Designing a Small Binder for Anthranilate Synthase

The target is anthranilate synthase, an enzyme of tryptophan biosynthesis, or possibly one domain of it. Its site comprises an exposed strand, a helix and several neighboring loops. Every structure and outcome here is computed, and none is confirmed by experiment.

Target sequence: MTRILVVDNYDSFVYNLVQYVGAAADDVVVRRNDAIDTAAVRDLDPDGIVVSPGPGTPADAGVTVPVFRELSYPTLGVCLGHQALCAAAGATVTAAPRVVHGKPSTVRHDGTGVFAGLPDTFDTGRYHSLSVPESGLPDAVVPTARTTDGVLMGVRHRDAPHVGVQFHPESILTPVGSELITNFLSLCDTT

Starting binder: QRFYWEYSREELLEEAEERYRKQAKRYAKEFRESGDFDEEDIREFFDDFEKDFKRDLKQLLKRR

Predicted starting complex, target first:
Amino acid sequence: MTRILVVDNYDSFVYNLVQYVGAAADDVVVRRNDAIDTAAVRDLDPDGIVVSPGPGTPADAGVTVPVFRELSYPTLGVCLGHQALCAAAGATVTAAPRVVHGKPSTVRHDGTGVFAGLPDTFDTGRYHSLSVPESGLPDAVVPTARTTDGVLMGVRHRDAPHVGVQFHPESILTPVGSELITNFLSLCDTT
Amino acid sequence: QRFYWEYSREELLEEAEERYRKQAKRYAKEFRESGDFDEEDIREFFDDFEKDFKRDLKQLLKRR
Repeated sequence: MTRILVVDNYDSFVYNLVQYVGAAADDVVVRRNDAIDTAAVRDLDPDGIVVSPGPGTPADAGVTVPVFRELSYPTLGVCLGHQALCAAAGATVTAAPRVVHGKPSTVRHDGTGVFAGLPDTFDTGRYHSLSVPESGLPDAVVPTARTTDGVLMGVRHRDAPHVGVQFHPESILTPVGSELITNFLSLCDTT
Repeated sequence: QRFYWEYSREELLEEAEERYRKQAKRYAKEFRESGDFDEEDIREFFDDFEKDFKRDLKQLLKRR
């Protein structure tokens, strides 16, 4: 029985994300980022964690950075959650060089982990004004995906089972999104 | 599968609409302050953003 905690960062599309997780998990527990702390996460003892998109910065997102900094559960960070993974590892989150203007972005990836079996390139929805520059990544954070023009879109942590994607797998603009979430849940089953 | 939320379906619905309005205002402000986008780009962005919200809402309304 697979139990997933979804940390809700007050996301505009949280139910889409929760439904994708529910298609692959047996139990889905949803908690706002300010309604649970890391001690309560340990008491829940989930098989994995999905950290949602949300407004603002990772530093202001309640339990979100602590989940990556203090815990070792398999964890997928989406948009804000991807930024929190990187911030917890010491990377800088900064204003994106451009506000994304509504067209899908094409992403290329390394075919590992959450990207296993996906097409070599695919379109994604992006709704973000902050980004994590690749040049500032600490050694512990490995790039796994980029837009075709080189913007960092995905990472994994070398030492913890933490994965981040800057794009929105739950968006209508990301056709492979459910497959990506299913791949993450498969990684939770082996731990 | 089972879903364990901290609030009711009615509360989720109200929260979703409030979150959408707040985020739409933030994007509108960013477009205004940037000055880099034409009206067509802004319209296309908000059309896609609204489609994602309507889908999210539809999924919430299907939940028991």

This 64-residue binder has a short strand, a loop and two helices. Each variant is made from, and compared with, the best design so far, the incumbent.

How does a variant with W5N and A16Q stack up against the starting design? The binder's loop residue W5 rests on target Y15, V18 and V30, while A16, in its first helix, has no steady contact.

Prediction: ahead. N5 only grazes the target, but Q16 hydrogen-bonds to the backbone of target D11 and S12 and lies against Y15. These bonds may outweigh the lost packing, though neither swap is tested alone. Both carry forward.

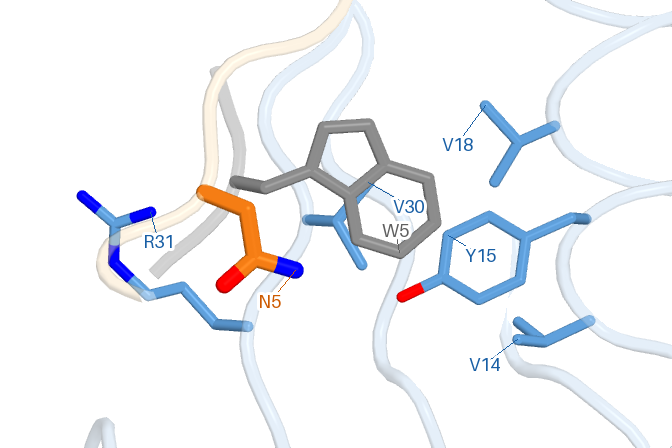
W5N near target Y15, V18 and V30, with the old side chain gray, the new one orange and target residues blue. The close-ups each come from a single predicted structure, whose polar contacts are dashed; the discussion ignores those that don't recur across predictions.

True or false: Q1N, F49D and Q59F together weaken binding? Q1, at the binder's tip, touches target G22. In the second helix, F49 sits against target F13 and Y127, and Q59 against Y15 and Q19.

Prediction: true, by a wide margin. No reliable pose emerges. Putting a charge against aromatic rings at position 49 is a plausible cause.

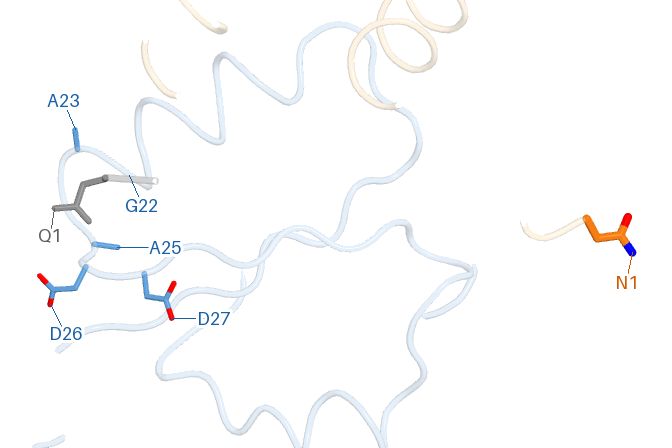
Q1N near target G22 and D26, with the variant laid onto the earlier pose.

Is there any binding benefit from Q1L with L60K? Q1 touches target G22, and L60, late in the second helix, lies against target Y15.

Prediction: none, and a large loss. The binder cannot be placed with confidence. Lysine may make a poor cover for the tyrosine ring, but Q1L could share the blame.

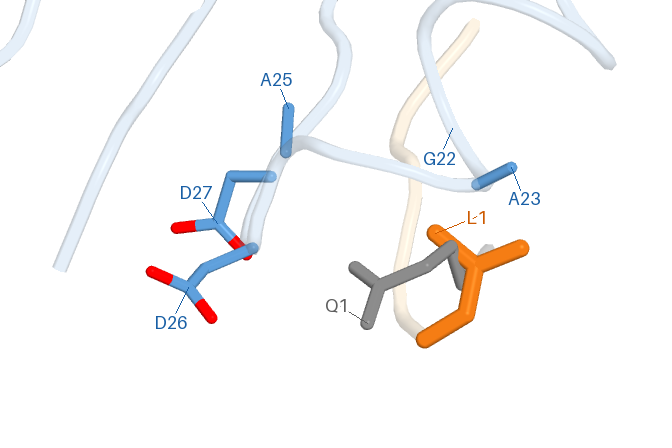
Q1L near target G22 and D26.

How does R19F compare with the incumbent? From the first helix, R19 forms a salt bridge with target D8, leans on Y10 and hydrogen-bonds to D11 and S12, despite the like charge of target R32 nearby.

Prediction: far behind, with the pose uncertain. Phenylalanine offers neither charge nor side-chain hydrogen bonds, which this polar loop probably needs.

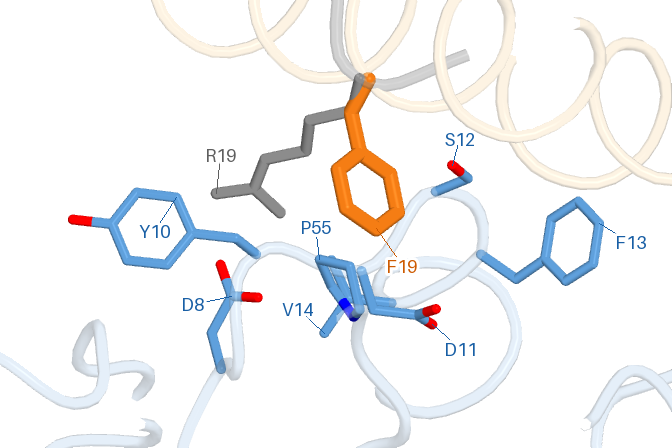
R19F near target D8, Y10 and D11, with the variant laid onto the earlier pose.

True or false: D56E loosens binding? D56, in the second helix, touches target F13 and Y15 and hydrogen-bonds to the backbone of V14, Y15 and N16, where the target's helix begins.

Prediction: true, and greatly so. E56 still touches target F13 but bonds instead to N16 and the I172 backbone. The charge is unchanged, so giving up the backbone bonds at the helix's start is the likely cost.

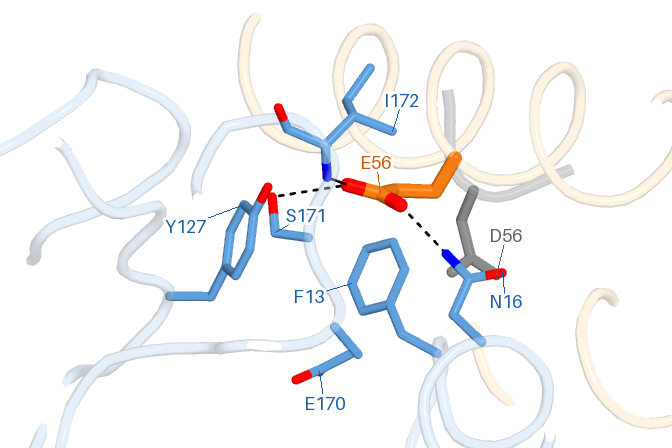
D56E near target F13, N16 and I172, with the old binder laid onto the new pose.

Does binding gain from Y7I, F53S and R55K? The loop residue Y7 lies against target R32 and hydrogen-bonds to it. In the second helix, F53 brushes target S12 and F13, while R55 touches N16 and I172 and bonds to the E170 backbone.

Prediction: no, it suffers badly, and no convincing complex forms. Lost hydrogen bonds or a weakened binder core could each be responsible.

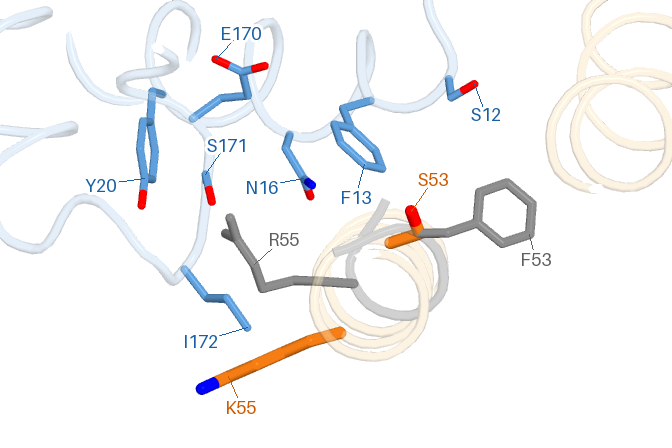
R55K and F53S near target F13, N16 and E170, with the variant laid onto the earlier pose.

Where does a variant with F31V, F45L and F49Q stand? F31, in the first helix, has no steady contact. In the second, F45 meets target G102 and Y127, and F49 meets F13 and Y127.

Prediction: far behind, without a trustworthy pose. Shrinking these side chains and making position 49 polar may strip too much hydrophobic surface from both interface and fold.

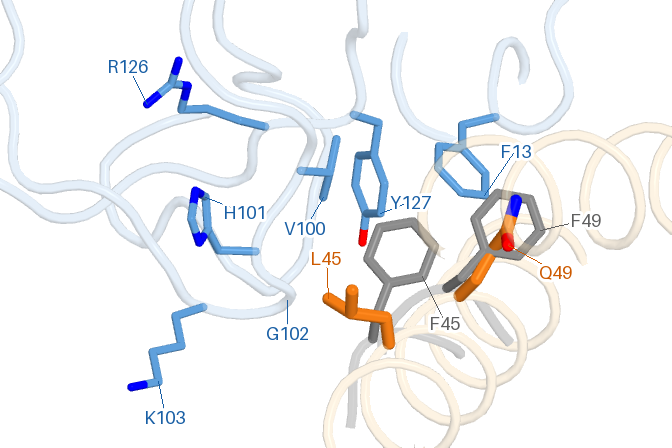
F45L and F49Q near target F13, G102 and Y127, with the variant laid onto the earlier pose.

True or false: E6I with Q23N binds less tightly than the incumbent? The loop residue E6 only skims target A35, and Q23, in the first helix, skims target S12 and P55.

Prediction: true, much less tightly. The binder's placement becomes unreliable, which such faint contacts do not explain.

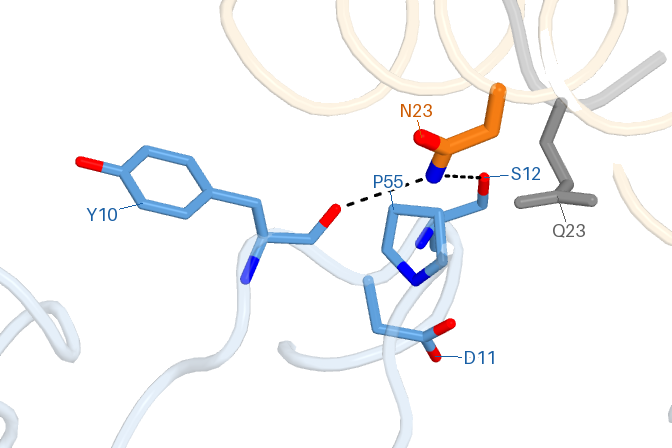
Q23N near target S12 and P55.

Is anything gained from F49M, D52M and Q59F, all in the second helix? F49 touches target F13 and Y127, and Q59 touches Y15 and Q19. D52 sits against target F13, S171 and I172, with hydrogen bonds to N16, Y127, S171 and I172.

Prediction: yes, a benefit. M49 keeps target F13 but leaves Y127. M52 retains the packing and its backbone bond to target N16 while shedding the other bonds, and F59 extends to V18. Nonpolar side chains plausibly suit this largely hydrophobic surface, though the credit cannot be divided. Q59F also appeared alongside F49D, so it does not invariably ruin the pose. All three swaps carry forward.

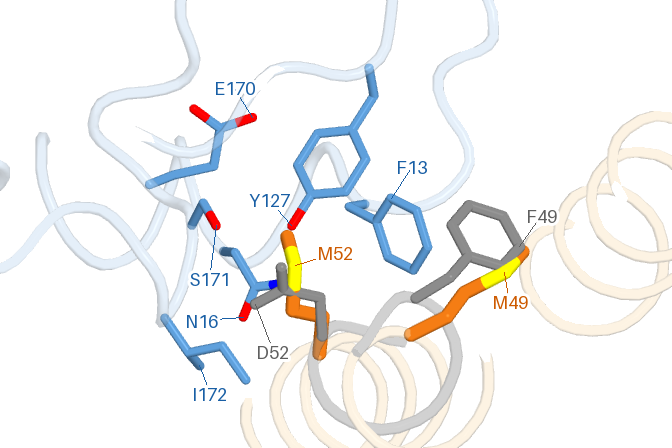
D52M and F49M near target F13, S171 and I172.

How does F37D measure up? F37, in the loop between the helices, touched target V99 at the start but has no steady contact in the incumbent.

Prediction: ahead, and the swap is kept. D37 barely reaches target H101, too little to explain the gain. Perhaps an exposed loop simply favors a polar residue.

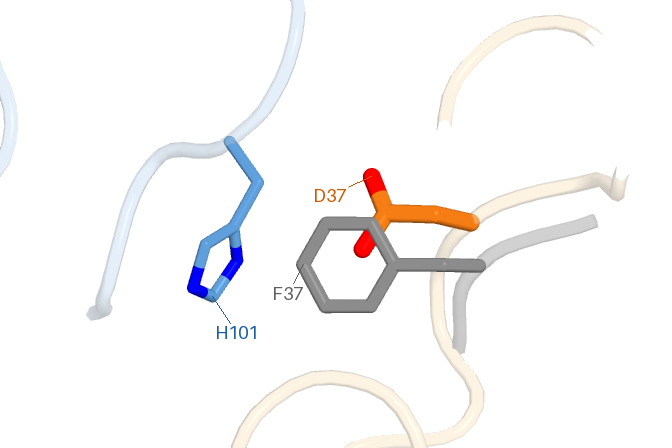
F37D near target H101.

True or false: F3D with D41E weakens binding? F3, on the binder's strand, nestles against target Y15, V18 and V30. D41, in the second helix, grazes target G102 and K103.

Prediction: true. E41 gains a salt bridge to target K103, but D3 has no steady contact, and binder R2 loses its backbone pairing with target D26. Losing the hydrophobic anchor probably outweighs the new bridge.

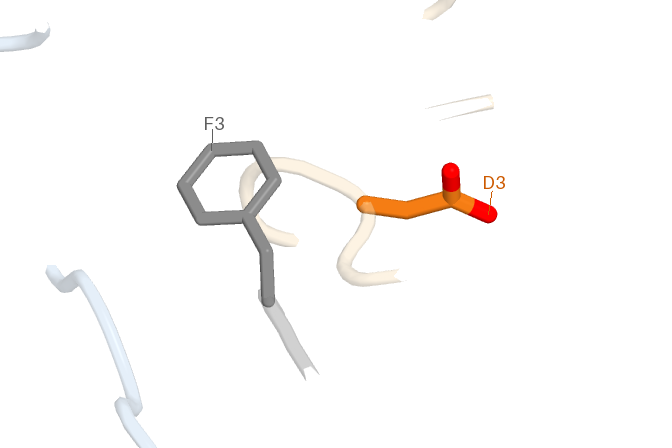
F3D, with the old binder laid onto the new pose and no target residue close enough to draw.

Is there any benefit from Y4L? On the strand, Y4 pairs its backbone with target V28 and V30 and rests its ring on D27 and V29.

Prediction: no benefit, no harm, so the incumbent stays. L4 leaves target D27 but keeps the pairing and the V29 contact, suggesting the ring is dispensable.

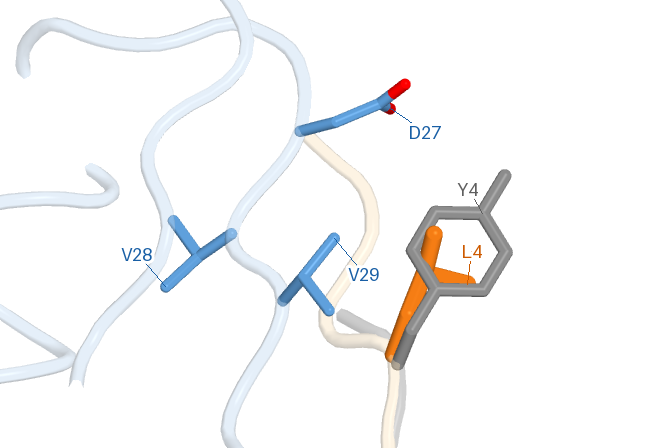
Y4L beside target D27, V28 and V29.

How does Y4V with D56F fare? Y4 lies along the target's strand, while D56 touches target F13 and Y15 and hydrogen-bonds to the Y15 and N16 backbone.

Prediction: behind. V4 keeps the same contacts as leucine did, whereas F56 merely touches target Y15 and makes no hydrogen bonds. That points to D56F, without isolating it.

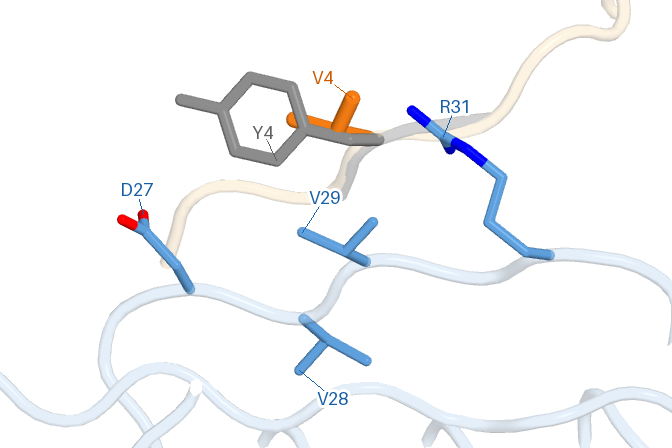
Y4V beside target D27, V28 and V29.

True or false: D56Q, at that same contact with the start of the target's helix, weakens binding?

Prediction: false; binding is roughly equal, and D56 stays. Q56 hydrogen-bonds to the backbone of target S12, V14 and Y15 and still touches F13 and Y15. Glutamine is as long as glutamate, so bonding to this stretch of backbone seems to matter more than length or negative charge.

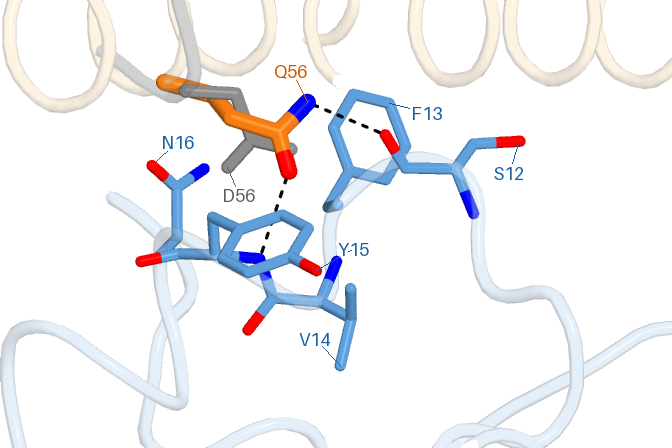
D56Q near target S12, V14 and Y15.

Does binding benefit from Q23L with F53L? Q23, in the first helix, touches target S12, and F53, in the second, brushes target F13.

Prediction: no real change, and the incumbent stays. L23 shifts to target F13, which L53 still only brushes, apparently trading one modest contact for another.

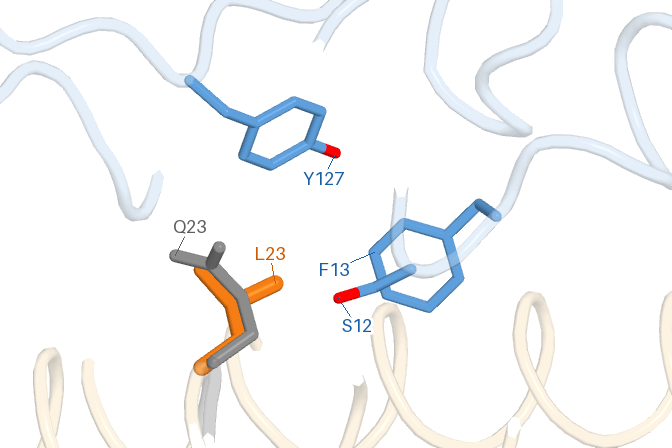
Q23L near target S12 and F13.

The best design carries W5N, A16Q, F37D, F49M, D52M and Q59F. It has a confidently modelled interface and is predicted to bind far better than the start.

Final binder: QRFYNEYSREELLEEQEERYRKQAKRYAKEFRESGDDDEEDIREFFDDMEKMFKRDLKFLLKRR

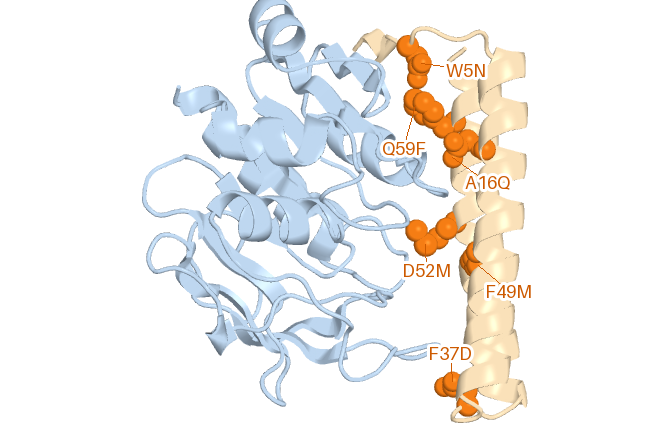
The final complex, with the target pale blue, the binder pale orange and the changed side chains as orange spheres.

What does this target want? The predictions favor a binder strand paired with target D26, V28 and V30, with a hydrophobic anchor at binder position 3 and some freedom at 4. They favor nonpolar side chains at binder positions 45, 49, 52, 59 and 60, covering target F13, Y15, V18, Y127 and I172, although that evidence comes from combined swaps.

Between those patches, they favor well-placed polar groups: binder Q16 and R19 for the target loop from D8 to S12, and aspartate or glutamine at 56 for the start of the target's helix. Aspartate is also preferred in the binder's loop at 37. The predictions argue against phenylalanine at 19 and glutamate at 56 and, less directly, against phenylalanine at 56 and polar or charged residues at 3, 49 and 60.